Target, a YlxR domain-containing protein from Eubacteriaceae: MKKTPLRTCIVCREKKEKRKLIRIVRDKENQTVFFDKTGKANGRGAYICGSDKCIEALGNVKMINNILNVNVKKEDMENVKEDIKKYLKEEVLN

Starting nanobody, numbered sequentially along its chain: EVQLVESGGGVVQPGGSLRLSCVASRIDDEIDTVAWYRQTPGNQRDWLATISFYNTTKYADSVKGRFTVSRDNAKNTVYLQMNSLRPEDTALYYCRDLAFGYWGQGTLVTVSS

Computed backbone of the complex, before any changes:
């Protein structure tokens, strides 16, 4: 029986199956962060729960910059949160 | 790995318009977050614009108001509409899926009188 790898949410610190978490990933070329919709993006990433609390914590740019070793701005993380929210809304309606 | 292919480059006069296209080289590869860049000889690639799968966009100050990035997810295609072109926009233009990071051959845009 194959087990799905576990990952720790960077906000709530709970371990969950990787496929049940939302991944954000660094683009080293542009020093930016984006929502990894497929979960297959190359690069250093972090995982979060899909809860409102965990998603809103992505606005903590200091935490994100430290974890992913980047220098993003608040606007960048607001775009990431918007994409995640649109993704989750799409998943509910489908 | 997702490899993207740029097209639509050409020669235009100052003030002209051109639309570039960005498609996956493999039909099964879904395009996700895409960024456009340009490069002149001897210089680093300059970032121009980014568009997420969900149409959140960001532009470099140098092109804001003149360039528009858009996408048609049904066609798995991203576009860069370039208006009010200037000679300094002459460059080799690239698109890149941020998830996979491969660089294509680019498409050449020449703006000259």
């Amino acid at each position: 029986m194959k087990k799905t790898p576990l990952r720790t949410c960077i906000v709530c610190r709970e371990k969950k199956e990787k496929r049940k978490l939302i991944r954000i990933v660094r683009d080293k070329e542009n020093q930016t962060v984006f929502f990894d919709k497929t979960g297959k993006a190359n690069g250093r990433g972090a995982y979060i729960c899909g809860s409102d609390k965990c998603i809103e914590a992505l606005g903590n740019v200091k935490m994100i910059n430290n974890i992913l070793n980047v220098n993003v701005k608040k606007e960048d993380m607001e775009n990431v949160k918007e994409d995640i929210k649109k993704y989750l809304k799409e998943e509910v309606l489908n | 790995e997702v490899q993207l292919v740029e097209s639509g480059g050409g020669v235009v006069q100052p003030g002209g318009s051109l639309r570039l296209s960005c498609v996956a080289s493999r039909i099964d590869d879904e395009i996700d977050t895409v960024a456009w860049y340009r490069q002149t000889p001897g210089n680093q690639r300059d970032w121009l614009a980014t568009i997420s799968f969900y149409n959140t966009t960001k532009y470099a100050d140098s092109v804001k108001g003149r360039f528009t990035v858009s996408r048609d997810n049904a066609k798995n295609t991203v576009y860069l509409q370039m208006n009010s072109l200037r000679p300094e926009d002459t460059a080799l233009y690239y698109c890149r899926d941020l998830a996979f990071g491969y660089w294509g051959q680019g498409t050449l845009v020449t703006v000259s009188s």

The site on the target comprised strand residues D27, F34 and F35, a loop from D36 to N42, and helical positions including E29, N30 and a largely charged stretch from E75 to E90. The nanobody's CDR1 lay beside the loop, CDR2 against the charged stretch, and CDR3 over F34. All structures and binding effects described here were model predictions, not experimental findings. Each mutant was made from, and compared with, the best design so far, termed the parent.

The D32->Q mutant, altered in CDR1, was predicted to bind more tightly than the starting design and became the parent. The aspartate had only grazed target K37 and T38, whereas glutamine rested against T38. Its greater reach probably helped, as may the removal of a negative charge near target D36.

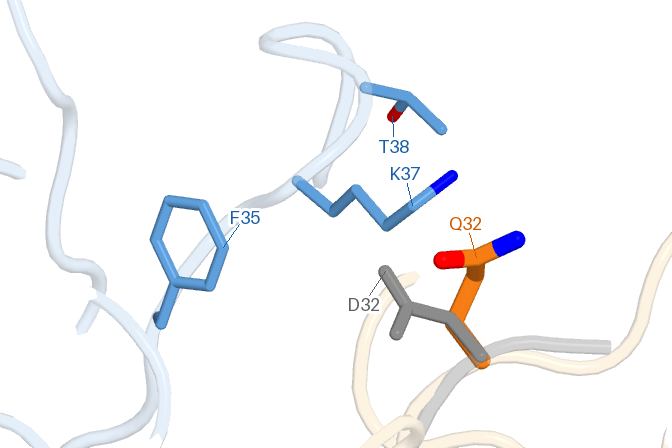
D32->Q beside target F35, K37 and T38, with the old side chain in gray, the new in orange and the target in blue. Throughout, dashed lines are the polar contacts of just the one model drawn; the text counts only contacts that most of the models share.

E30->Q in CDR1 with S52->T in CDR2 was likely detrimental to binding, and the pair was discarded. Neutralising E30 removed its salt bridge to target K37. T52 kept the serine's hydrogen bond to target D83 and added packing there, but binder T56 lost its packing against E82 and D83. Either swap could have been responsible.

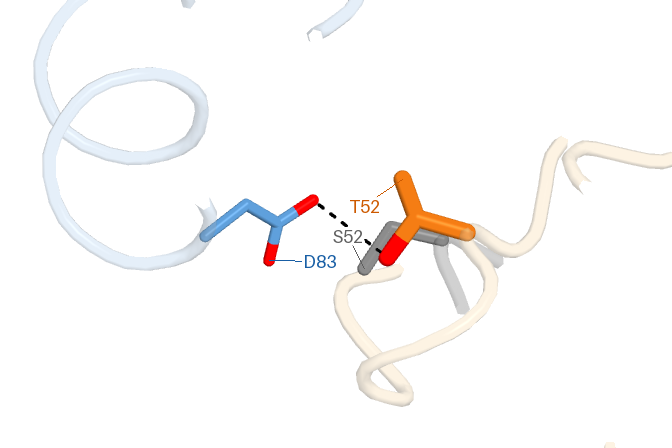
S52->T beside target D83.

With Y54->W and K58->F in CDR2, interaction was predicted to be strongly disfavoured. No reliable bound arrangement emerged. In the parent, Y54 lay among target F35, K37, D83, K86 and Y87 and hydrogen-bonded to E90, while K58 paired with target D76. Tryptophan may have fitted poorly, and phenylalanine could not supply the lysine's charge.

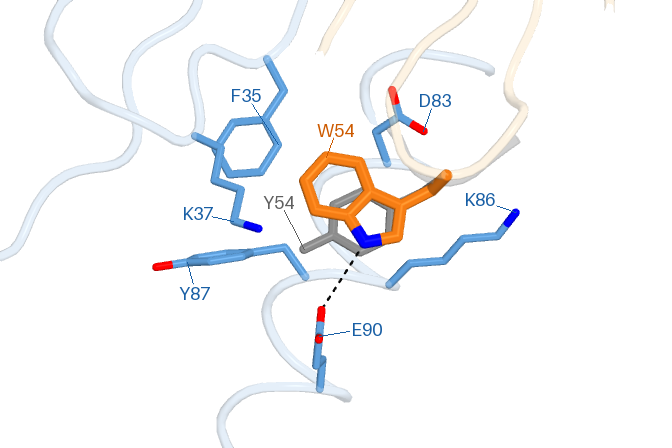
Y54->W among target F35, K37, D83, K86, Y87 and E90.

The mutant carrying T33->N in CDR1 and F53->Y in CDR2 bound more tightly in the model, and both swaps were carried forward. Position 33 exchanged packing on target F34 for a hydrogen bond to the backbone of F35, while Y53 lay against target K37 as phenylalanine had. The new bond may have contributed, although neither swap was tested alone. The gain came despite the loss of binder E30's salt bridge and of L98's contact with target D27.

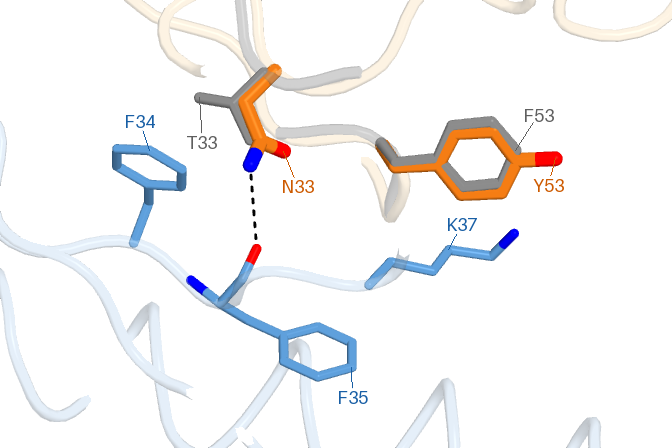
T33->N and F53->Y with target F34, F35 and K37.

Y53->H with Y54->A was likely very detrimental to binding. H53 contacted target F35 in place of K37. A54 kept the backbone hydrogen bond to target K86 and some local packing, but could not reach F35, K37, Y87 or E90. Binder Q32 and T56 also lost packing. Removing the large ring at 54 was the most plausible cause.

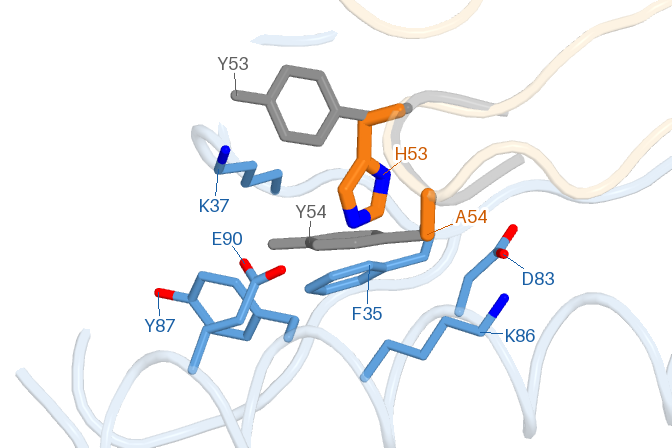
Y53->H and Y54->A among target F35, K37, D83, K86, Y87 and E90.

Under L98->I and A99->P in CDR3, modelled interaction was heavily disfavoured. I98 still rested on target F34, but P99 contacted D27 and F34, giving up alanine's packing on A41 and its backbone hydrogen bond with N42. Proline has no amide hydrogen and restricts backbone geometry, so it probably disrupted this pairing.

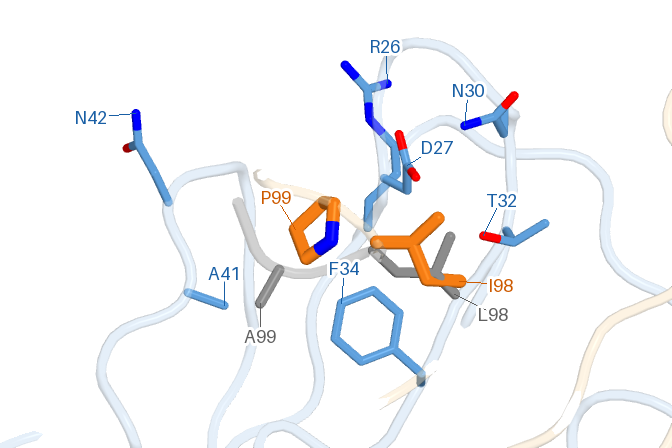
L98->I and A99->P near target D27, F34, A41 and N42.

The E30->F, T56->Y mutant was predicted to bind far less tightly than the parent. F30 gained packing on target K37 and T38. In CDR2, Y56 hydrogen-bonded to target D76 and still touched N79, but lacked threonine's packing on E82 and D83 and its hydrogen bond to D83. The new contacts apparently did not compensate, perhaps because a compact hydroxyl side chain suited this helix better.

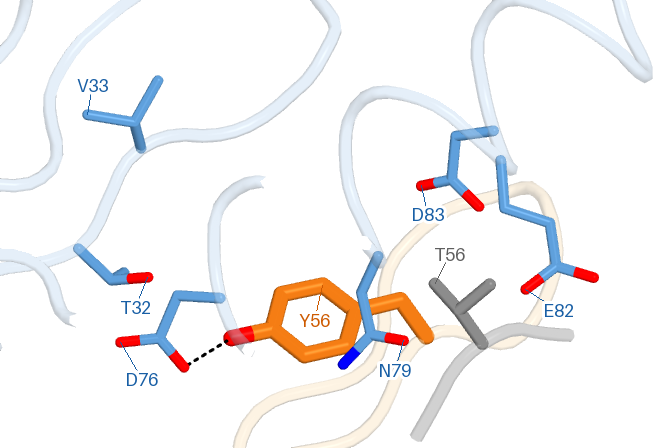
T56->Y near target D76, N79, E82 and D83.

S52->R combined with A99->L was likely to be severely detrimental to binding. The model could not place this mutant with confidence. Both positions had held small residues close to the target, S52 bonding to D83 and A99 lying against A41. Crowding was a reasonable inference, even though arginine's charge would seem to complement D83.

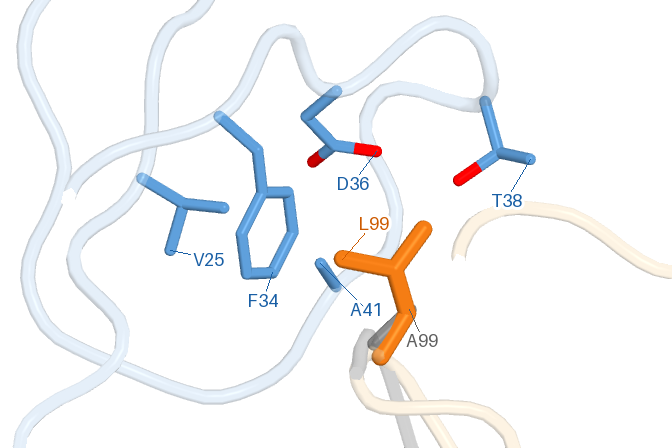
A99->L near target V25, F34, D36, T38 and A41.

With K58->R, predicted interaction was essentially unaffected, and lysine was retained. Arginine preserved the salt bridge to target D76 and added packing against that residue and target T32. Either positive side chain appeared to serve.

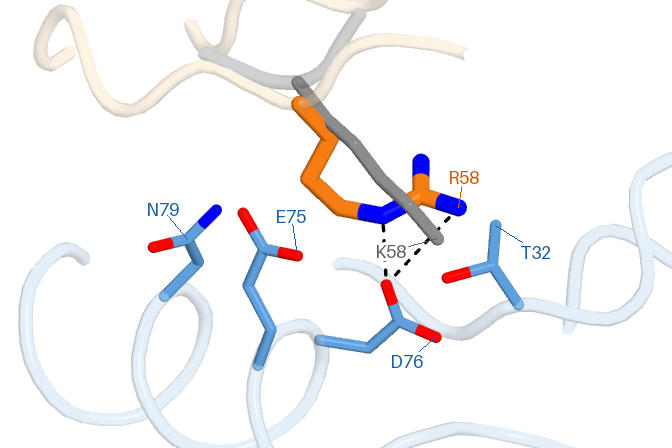
K58->R near target T32, E75, D76 and N79.

The N33->L, T56->S mutant was computed to bind less tightly than the parent. L33 traded the hydrogen bond to target F35's backbone for packing on F34, with which binder L98 lost contact. S56 still bonded to target D83 but no longer packed against it or E82, plausibly for want of threonine's methyl group. Salt bridges from binder D29 and E30 to target K40 and K37 did not offset the losses.

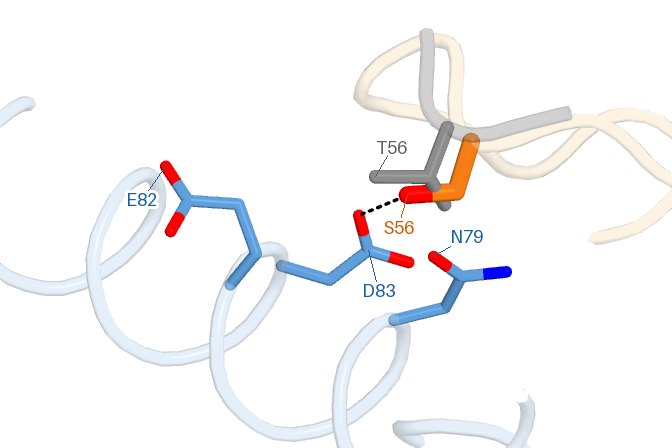
T56->S beside target N79, E82 and D83.

L98->I with F100->H in CDR3 was likely beneficial for binding, and this mutant became the parent. I98 packed against target D27 as well as F34. F100 had scarcely met the target loop, whereas histidine lay on K40 and hydrogen-bonded to its backbone, something a phenyl ring cannot do. Binder E30 regained its salt bridge and Q32 engaged target D36, although N33 lost its backbone contact. Closer engagement of the loop may explain the gain, which could not be assigned to one swap.

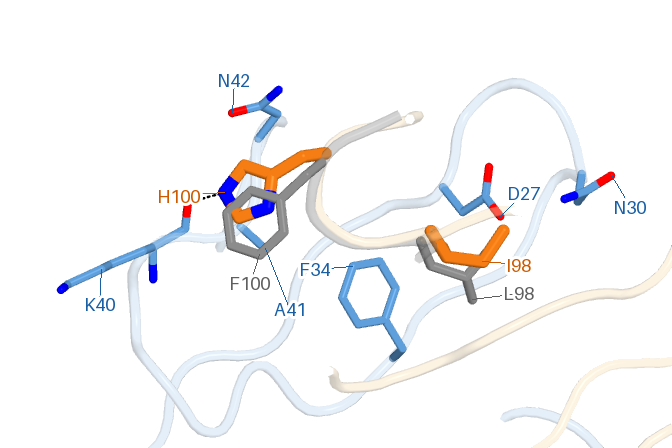
L98->I and F100->H with target D27, F34, K40 and N42.

Under A99->I, interaction was predicted to be strongly disfavoured. Isoleucine touched target F34 and A41, but the backbone hydrogen bond with N42 disappeared, along with binder E30's salt bridge and Q32's contacts with target D36. Because this swap was made alone, it offered direct support for the idea that bulk at 99 prevented close approach to the loop.

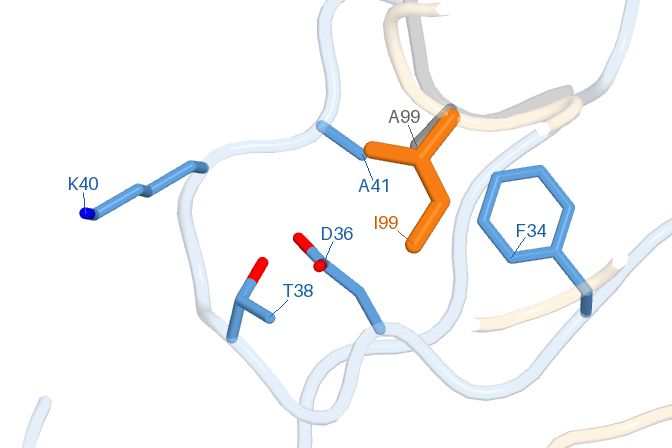
A99->I near target F34, D36, T38, K40 and A41.

The S52->E, I98->T mutant bound much less tightly in the model. E52 lost the hydrogen bond to target D83, whose like charge probably repelled it, and touched target T32 instead. T98 formed hydrogen bonds to target D27 and N30 but gave up the hydrophobic contact with F34. Either loss may have mattered.

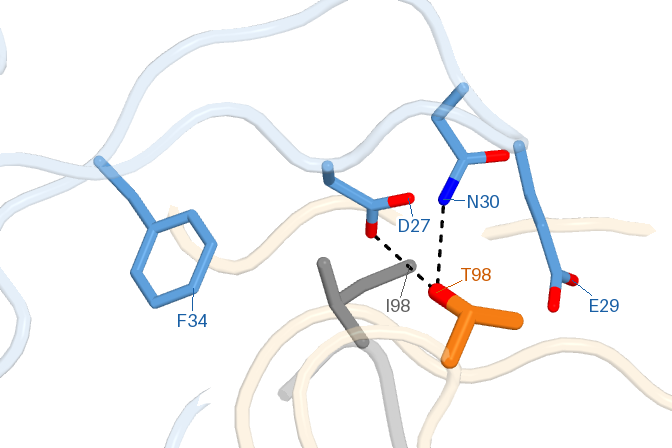
I98->T near target D27, E29, N30 and F34.

Y54->I with I98->P was likely highly detrimental to binding. No dependable complex was obtained, so the new contacts were unknown. Isoleucine lacked tyrosine's ring and the hydroxyl that could reach target E90, while proline may have distorted CDR3 over target F34.

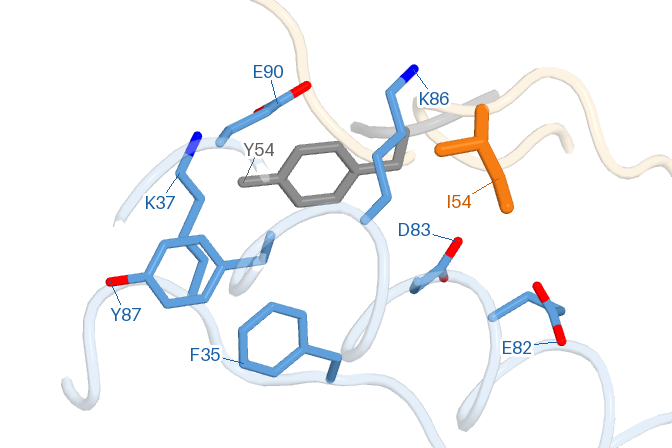
Y54->I among target F35, K37, D83, K86, Y87 and E90.

With Y54->A and T57->A in CDR2, computed interaction was greatly disfavoured. A54 touched only target D83 and K86, and the backbone hydrogen bond from position 57 to target N79 was lost. Binder Y53 gained contact with target Y87, apparently without making up for the missing ring.

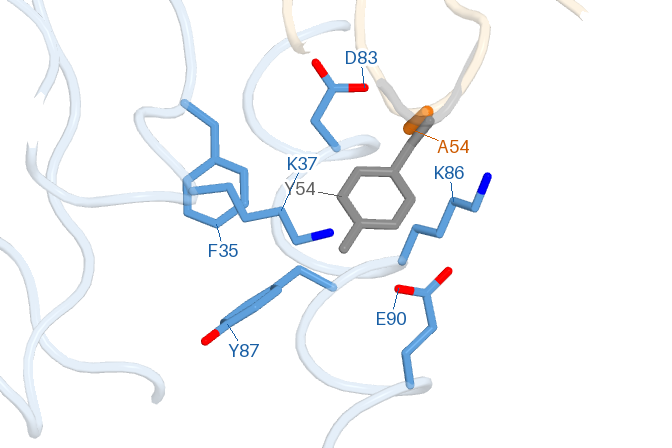
Y54->A among target F35, K37, D83, K86, Y87 and E90.

The Q32->N, Y54->M mutant was predicted to bind far less tightly than the parent. The shorter N32 kept hydrogen bonds to target D36 and T38 but no longer reached K37. Methionine preserved much of tyrosine's packing, yet lost target K37 and E90, and binder T56 and T57 also lost helix contacts. Hydrophobic bulk alone seemed insufficient at 54, although that position was never varied in isolation.

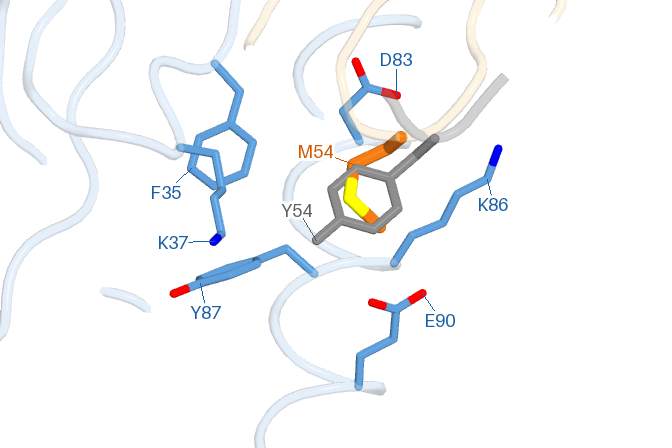
Y54->M among target F35, K37, D83, K86, Y87 and E90.

The best design overall carried D32->Q, T33->N, F53->Y, L98->I and F100->H. It was predicted to bind far better than the starting nanobody, with a confidently modelled interface.

Final sequence: EVQLVESGGGVVQPGGSLRLSCVASRIDDEIQNVAWYRQTPGNQRDWLATISYYNTTKYADSVKGRFTVSRDNAKNTVYLQMNSLRPEDTALYYCRDIAHGYWGQGTLVTVSS

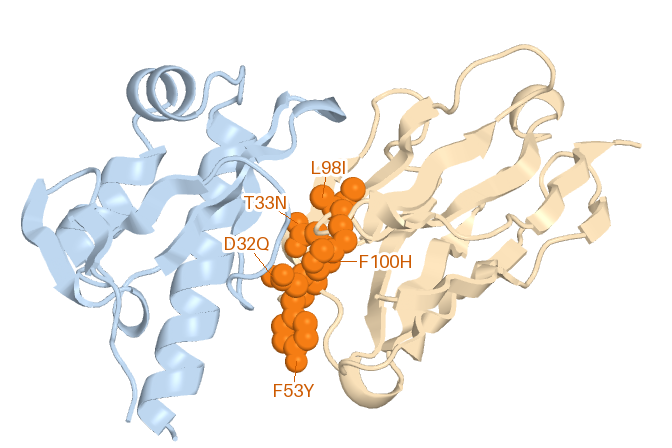
The final complex, with the target in pale blue, the binder in pale orange and the changed side chains as orange spheres.

Taken together, the predictions favoured a binder that held both the target's charged helix and its loop. At the helix, they favoured tyrosine at 54, packed among target F35, K86 and Y87 and bonded to E90, with the small hydroxyl residues S52 and T56 facing target D83 and a positive charge at 58 opposite D76. Toward the strands and loop, they favoured a hydrophobic residue at 98 over target F34, alanine at 99 for backbone pairing with N42, and glutamine at 32 and histidine at 100 for polar contacts with the loop. N33 and Y53 were favoured as a pair. The changes to avoid, mostly inferred from paired swaps, were replacement of Y54, bulk or charge at 52, a large ring at 56, proline at 98 or 99, and any enlargement of A99.